User: My target is the divalent-cation tolerance protein CutA from Alphaproteobacteria: MSDVSLIYTTWPDEKSARQAAAKLLEARMIACANLLPGGTSFFQWQGRVQAETEWVMILKTARGAACAEAVKALHPYEEPAILEWLVEPDGSSAGFLDWVRAETLR

My starting nanobody is: QVQLVESGGGLVQAGGSLRLSCAASGRDVDKFRMGWFRQAPGKEREFVAVVGWTNLYTDYAHSVKGRFTISRDNAKNTVYLQMNSLKPEDTAVYYCAVIRQLRKNELTIYWGQGTQVTVSS

A model of the two together, with the target as the first chain:
């Protein structure tokens, strides 16, 4: 039984996120992507608090490690935000998890 | 300290093909995106194509999509631009670029000296 993961990612613009989602779906690295518009990232950078509009994209996969590596290869940043959360099966929709496995494990 | 050495430019008839090469050297160049830009006489430099630090990510200007292919050989730190079905409007100086992006608004581009491509009708 393969674990299902959510992969949290952030992107500088809609175009880069959409292109990555399309390539990840085509390669069966993910079952779906949720792209959230208009997010504001706040962070410290070079001694100052900065704010930038970014796009959050959440990926659903049973191939978490391979997916994270593929995201890194598709991302415009040197060190992009790529955070993996394992899904707890007992608290989740079993049919949905089965669908994620079927789409990403063939 | 990134050095870029371009080659492959020249004169070609419309409908023909050329392959440009750019060898990059310097610290951590294998971790940066690479690309091609071009500048026609009297015009601003414009984006042509980009490849990620692997060949998994590529993107193209609309005007060249389907005709040009960018690729990368990390063993040689070399990026290639295969240009097919060339048109007179592709005539320009083509610049190799190494593109470093740390954050959305923290972007640095290192430029080559350029190679001339001339497409005759």
């Amino acid at each position: 039984m393969s674990d299902v993961s959510l992969i949290y990612t952030t992107w500088p613009d809609e175009k880069s996120a959409r292109q990555a989602a399309a390539k990840l779906l085509e390669a069966r690295m993910i079952a779906c992507a949720n792209l959230l518009p208009g997010g504001t990232s706040f962070f410290q950078w070079q001694g100052r608090v900065q704010a930038e509009t970014e796009w959050v994209m959440i990926l659903k996969t049973a191939r978490g490690a391979a997916c994270a590596e593929a995201v890194k290869a598709l991302h415009p940043y040197e060190e992009p935000a790529i955070l993996e959360w394992l899904v707890e099966p007992d608290g989740s929709s079993a049919g949905f998890l089965d669908w994620v496995r079927a789409e990403t494990l063939r | 300290q990134v050095q870029l050495v371009e080659s492959g430019g020249g004169l070609v008839q419309a409908g023909g093909s050329l392959r440009l090469s750019c060898a990059a050297s310097g610290r951590d160049v294998d971790k940066f995106r690479m690309g091609w830009f071009r500048q026609a006489p009297g015009k601003e430099r414009e984006f042509v194509a980009v490849v990620g630090w692997t060949n998994l990510y590529t993107d193209y200007a609309h005007s060249v999509k389907g005709r040009f292919t960018i690729s990368r050989d990390n063993a040689k730190n070399t990026v290639y631009l295969q240009m097919n079905s060339l048109k007179p409007e592709d005539t320009a100086v083509y610049y190799c670029a190494v593109i470093r992006q740390l954050r959305k608004n923290e972007l640095t581009i290192y430029w080559g000296q350029g190679t001339q491509v001339t497409v005759s009708s």

How does it sit on the target?

Reply: Numbering runs sequentially along each chain, not by an antibody scheme. CDR3 covers target strand residues F43, W45 and E52 to E54, and reaches loop residues P12, Y77 and E78. CDR1 meets target P76 and E78, while CDR2 rests on the target helix at K72 to L74 and reaches K15 and Q19. All structures and binding changes here are computed, with none confirmed by measurement.

User: The first trial is K104T with N105S. Is that likely to hurt the interaction?

Reply: K104 lies against target P12 and hydrogen-bonds to the backbones of P12 and T53, while its own backbone bonds to target Y77. N105 only grazes target E52. Yes, the pair is predicted to hurt, so the start remains the parent, the design each trial builds on. No reliable pose emerges. Threonine may be too short to replace lysine's bonds, though neither mutation is isolated.

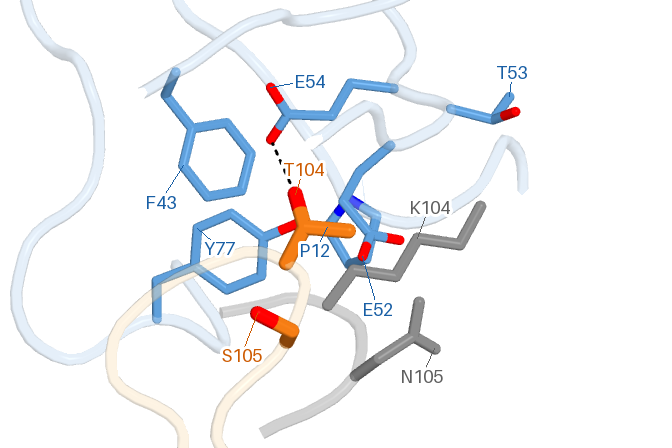
K104T and N105S near target P12, E52, T53 and Y77, with old side chains gray, new ones orange and target residues blue. Dashes in these pictures mark polar contacts in a single prediction; the text counts only contacts that most of the models share.

User: Summarise the binding consequence of L56M with L102I.

Reply: L56 touches target L74, and L102 touches target W45 and E78. Predicted binding is essentially unaltered, and the parent stays. M56 adds target A70, I102 loses target E78, and binder Y57 gains a hydrogen bond to target Q19. These conservative swaps may simply trade small gains and losses.

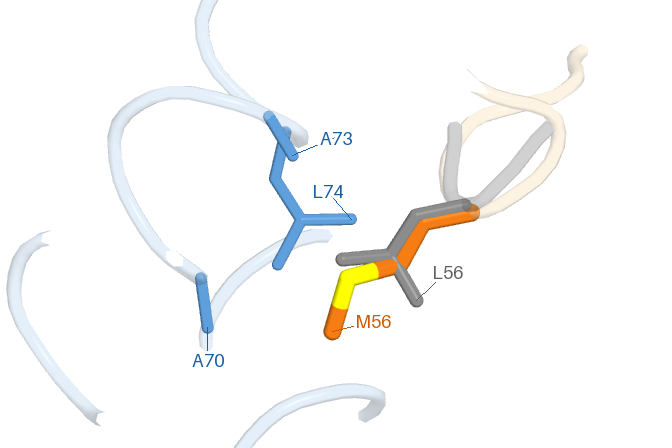
L56M beside target A70, A73 and L74.

User: After Q101V, does the nanobody bind more or less avidly?

Reply: Q101 rests against target Y77 and shares a backbone-to-backbone hydrogen bond with target E78. The variant is predicted to bind far less avidly and is dropped. It cannot be placed with confidence, but a beta-branched valine might distort the backbone pairing.

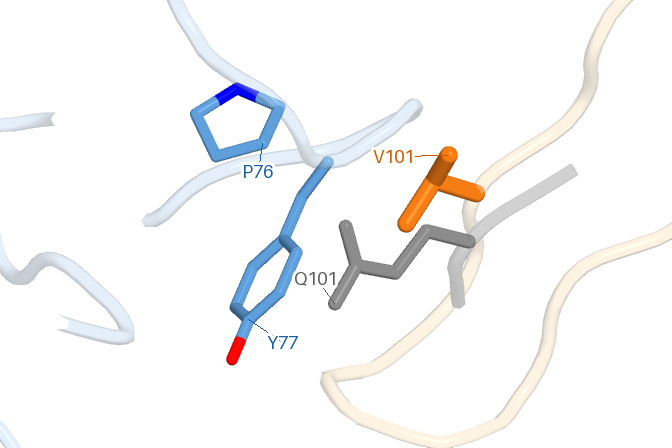
Q101V beside target P76 and Y77.

User: How does L102R with L107K fare against the parent?

Reply: L102 lies on target W45 and E78, while L107 makes no lasting contact. The pair fares better in the prediction and becomes the parent. R102 keeps both contacts, and K107 still has no steady partner. Binder R33 gains a hydrogen bond to the backbone of target L74, and Q101 now touches target P76. Added positive charge plausibly suits this acidic surface, but either mutation could be responsible.

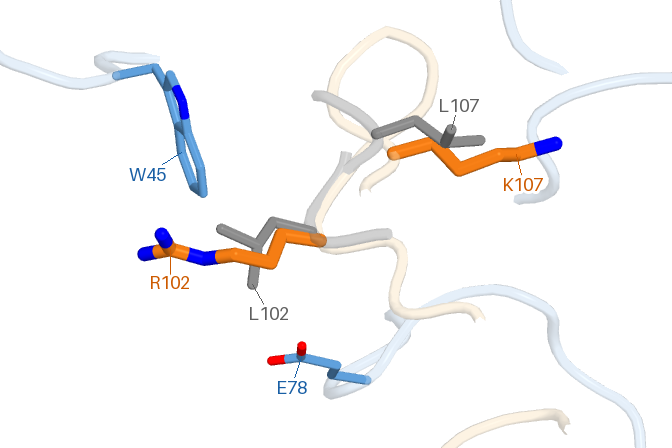
L102R and L107K with target W45 and E78.

User: Is R33D with R100N likely to hurt?

Reply: R33 bonds to the backbone of target L74 and touches P76, while R100 forms a salt bridge with target E78. Yes, the predicted damage is large, so the parent stands. No dependable pose results. Removing the bridge while adding an acid near an acidic loop is a likely cause.

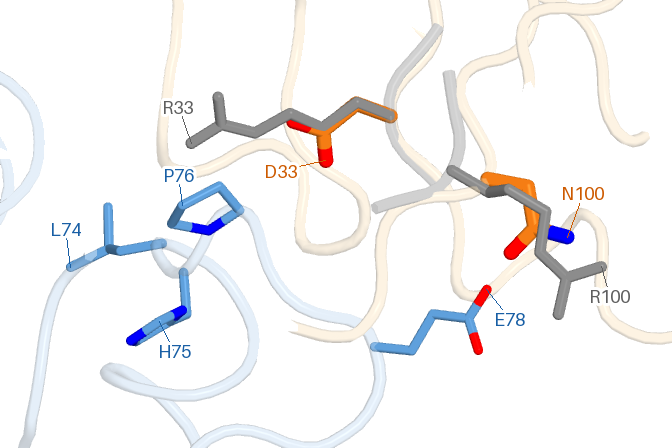
R33D and R100N laid onto the parent's pose, near target L74, H75, P76 and E78.

User: Summarise the effect of K104Y with N105T.

Reply: K104 hydrogen-bonds with target P12, T53 and Y77, and N105 skims target E52. Predicted binding is greatly reduced, and neither mutation is kept. The pose is uncertain, but a bulky ring may be unable to follow lysine's slender path to the target backbone.

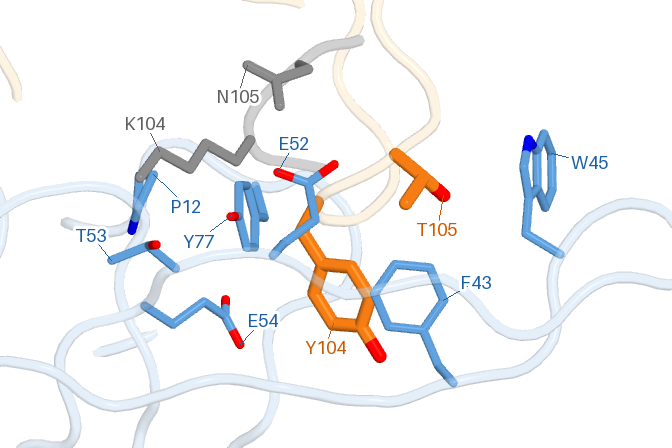
K104Y and N105T near target P12, E52, T53 and Y77.

User: After R33Q with Y57R, is binding more or less avid?

Reply: R33 engages target L74 and P76, while Y57 touches target L74 and hydrogen-bonds to Q19. Binding is expected to be far less avid, so the parent stays. Q33 bonds to the backbone of target P76 instead of L74, and R57 lies on both residues. Binder W53 shifts from target K72 and A73 to Y77 and E78, and F32 loses target E78. Together, the mutations seem to disturb how CDR1 and CDR2 sit.

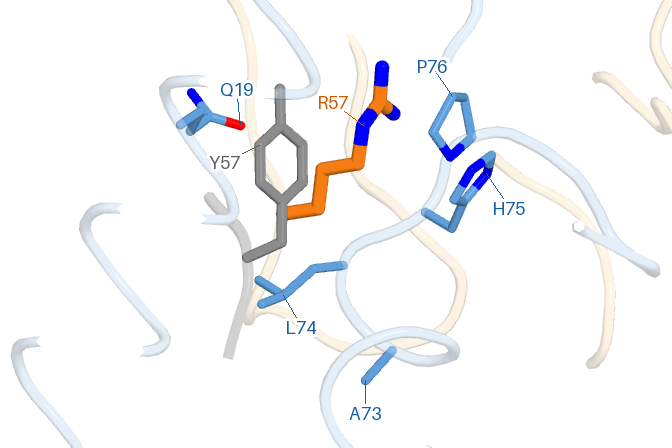
Y57R among target Q19, A73, L74, H75 and P76.

User: How does E106N fare?

Reply: E106 rests on target W45 and hydrogen-bonds to W45 and Q46. The variant is predicted to fare better and is carried forward. N106 keeps the packing without those bonds, binder L56 adds target A73, and R103 gains a salt bridge to target E54 that the parent lacks. Shedding a negative charge near the acidic strand probably outweighs the lost bonds.

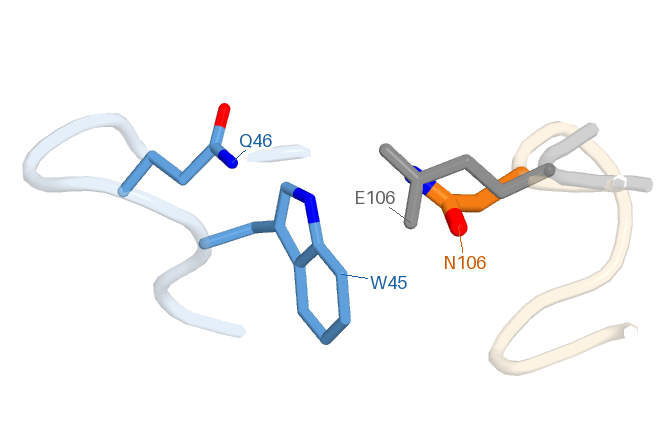
E106N beside target W45 and Q46.

User: Is T54P with N106L likely to hurt?

Reply: T54 touches target A73, and N106 touches target W45. Yes, modelled binding weakens, and the pair is dropped. P54 keeps its contact and L106 adds target F43, but binder W53 loses target K72 and A73, and L56 loses target A70. Proline may reshape CDR2, although leucine's share is unknown.

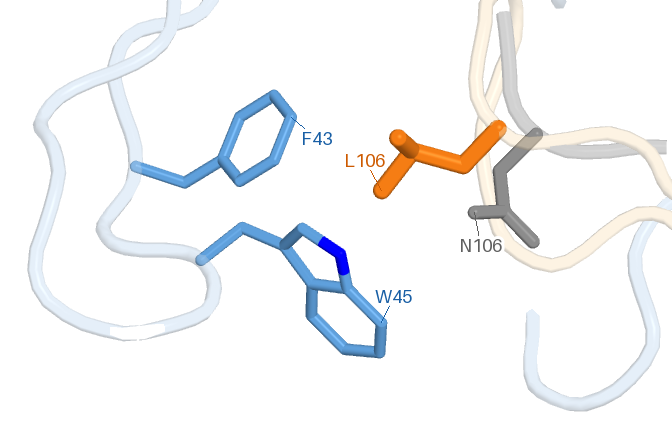
N106L beside target F43 and W45.

User: Summarise the consequence of D28G.

Reply: D28, in CDR1, has no stable target contact. Computed binding is about the same, so the parent stays. Glycine makes no steady contact either, suggesting that this position contributes little.

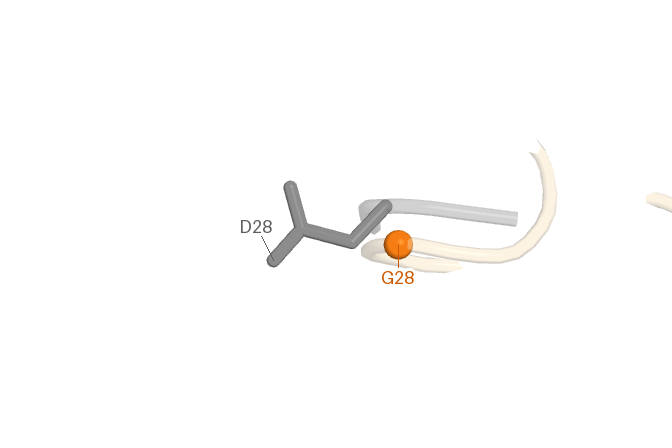
D28G, with no target residue close enough to draw.

User: With D28G and W53R together, is binding more or less avid?

Reply: D28 lies off the interface, while W53 leans on target K72 and A73. Binding is predicted to be more avid, and both mutations enter the parent. R53 keeps that packing and hydrogen-bonds to the backbones of target K72, Y77 and E78, while G28 stays free. Since D28G alone changes little, W53R probably earns the credit. Arginine's long, flexible side chain can donate bonds to several backbone carbonyls.

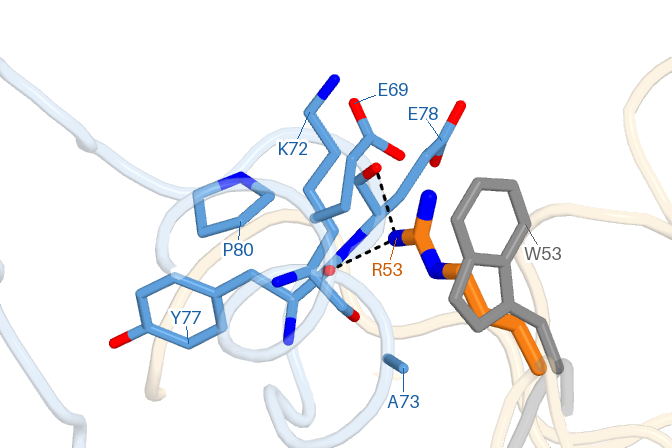
W53R among target K72, A73, Y77 and E78.

User: How does F32L with R103D fare?

Reply: F32 touches target E78. R103 lies across target F43 and W45 and forms salt bridges with E52 and E54. The pair is predicted to fare worse and is set aside. L32 keeps its contact, but D103 loses W45 and the bridges, and brings its negative charge close to target E52. That repulsion is the likelier culprit, despite a new bond from the backbone of binder K104 to E52.

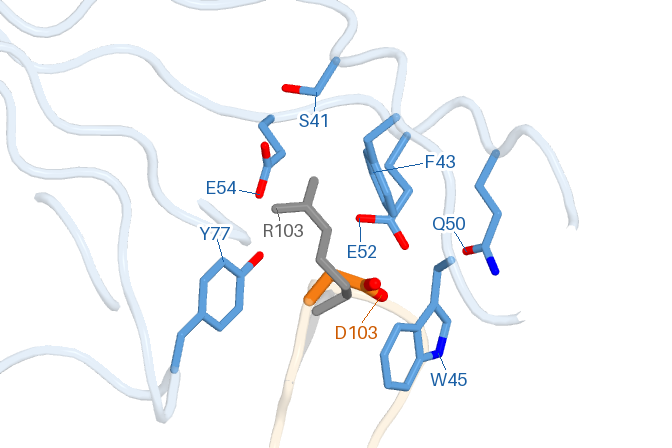
R103D near target F43, W45, E52 and E54.

User: Is K31E with R33S likely to hurt?

Reply: K31 touches target E78 and forms a salt bridge with E79, while R33 holds target L74 and P76. Yes, predicted binding falls sharply, so the parent remains. E31 merely brushes target K72, and S33 hardly reaches target P76. CDR2 gains some contacts, but its L56 loses target A70 and A73. Charge reversal and a shorter side chain probably loosen CDR1's hold on the acidic loop.

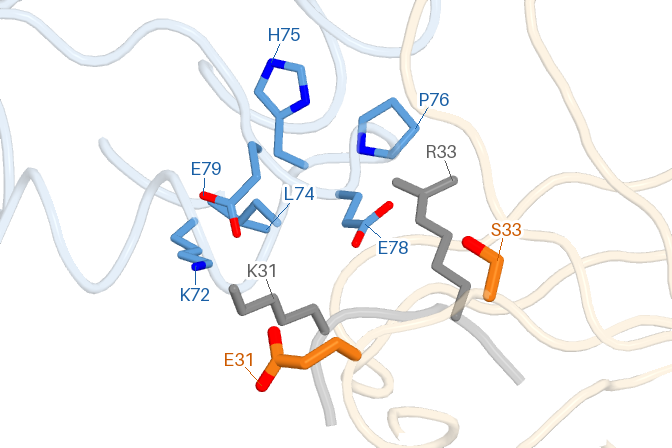
K31E and R33S near target K72, L74, P76, E78 and E79.

User: Summarise the effect of R103V with K104V.

Reply: R103 spans target F43, W45, E52 and E54, and K104 bonds with target P12, T53 and Y77. Predicted binding is greatly reduced, and the pair is discarded. No trustworthy pose appears, presumably because valines lack the reach and charge for those interactions.

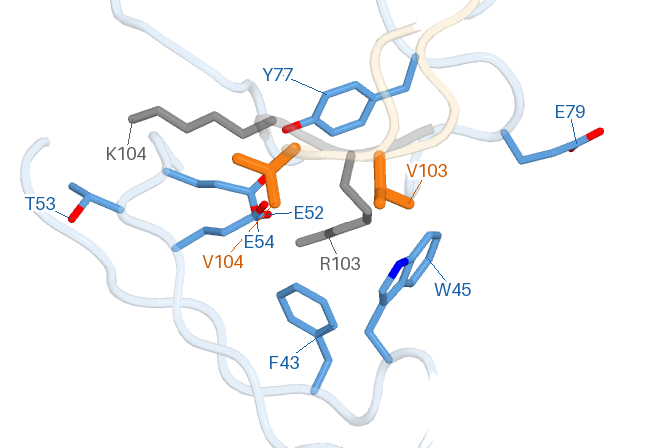
R103V and K104V laid onto the parent's pose, near target F43, W45, E52, T53 and E54.

User: After R103S with K104I, is binding more or less avid?

Reply: These replace the same salt bridges and bonds to the target backbone. Binding is expected to be far less avid, leaving the parent unchanged. The placement is again unresolved. Serine's polarity does not rescue the pair, which suggests that length and positive charge matter here.

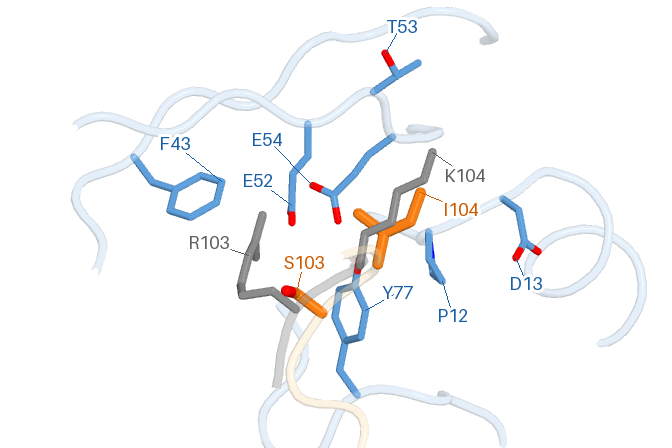
R103S and K104I laid onto the parent's pose, near target P12, F43, E52, T53 and E54.

User: How does Y57H fare?

Reply: Y57 rests on target L74. The variant fares worse in the prediction and is not kept. H57 leaves L74 to touch and hydrogen-bond with target Q19, and binder R33 loses its bond to the L74 backbone. The larger tyrosine ring may cover the leucine better and help position R33.

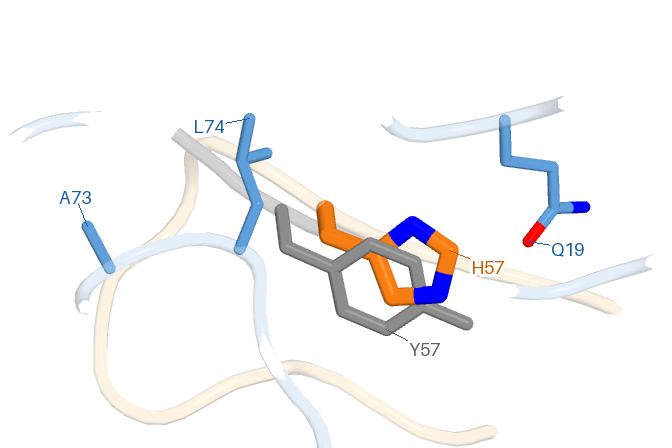
Y57H beside target Q19, A73 and L74.

User: Is F32Y likely to hurt?

Reply: F32 lies against target E78. No, predicted binding stays about the same, and the parent is retained. Y32 makes the same contact, with no evident benefit from its hydroxyl.

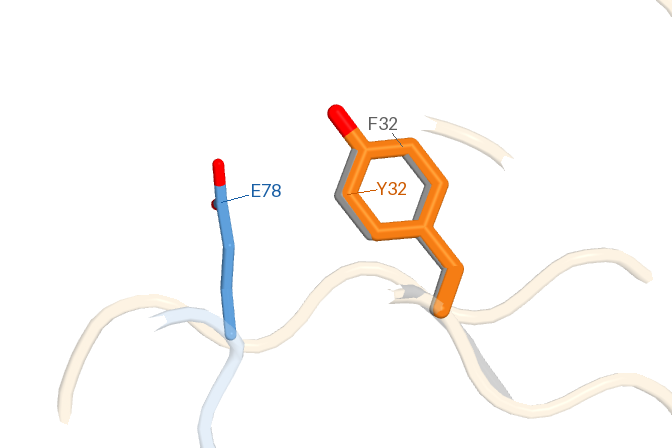
F32Y beside target E78.

User: Which design is best overall?

Reply: The design carrying D28G, W53R, L102R, E106N and L107K has a confidently modelled interface and is predicted to bind far better than the start: QVQLVESGGGLVQAGGSLRLSCAASGRGVDKFRMGWFRQAPGKEREFVAVVGRTNLYTDYAHSVKGRFTISRDNAKNTVYLQMNSLKPEDTAVYYCAVIRQRRKNNKTIYWGQGTQVTVSS

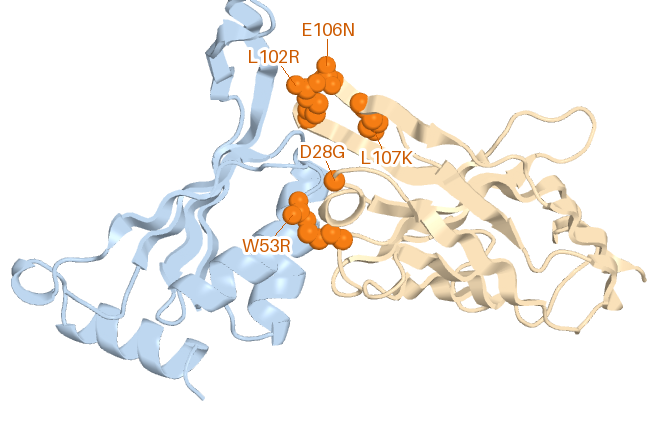
The final complex, with the target pale blue, the binder pale orange and side chains that differ from the start as orange spheres.

User: What does this target want from a binder?

Reply: The predictions favor long, positively charged side chains facing the target's acids and exposed backbone. Binder K31 and R100 pair with target E79 and E78, and R103 bridges target E52 and E54 while covering F43 and W45. Binder R33, R53 and K104 hydrogen-bond to the target backbone. Of these, only R53 has evidence that singles it out, since the others change only in pairs.

They also favor glutamine at binder position 101, tyrosine at 57 against target L74, and neutral asparagine over glutamate at 106. R102 and K107 help as a pair, while position 28 tolerates glycine and 32 accepts tyrosine.

They disfavor acids facing the target's glutamates, short or bulky replacements for the basic residues above, valine at 101 and possibly proline at 54. A new contact is no guarantee of improvement when neighboring residues lose theirs.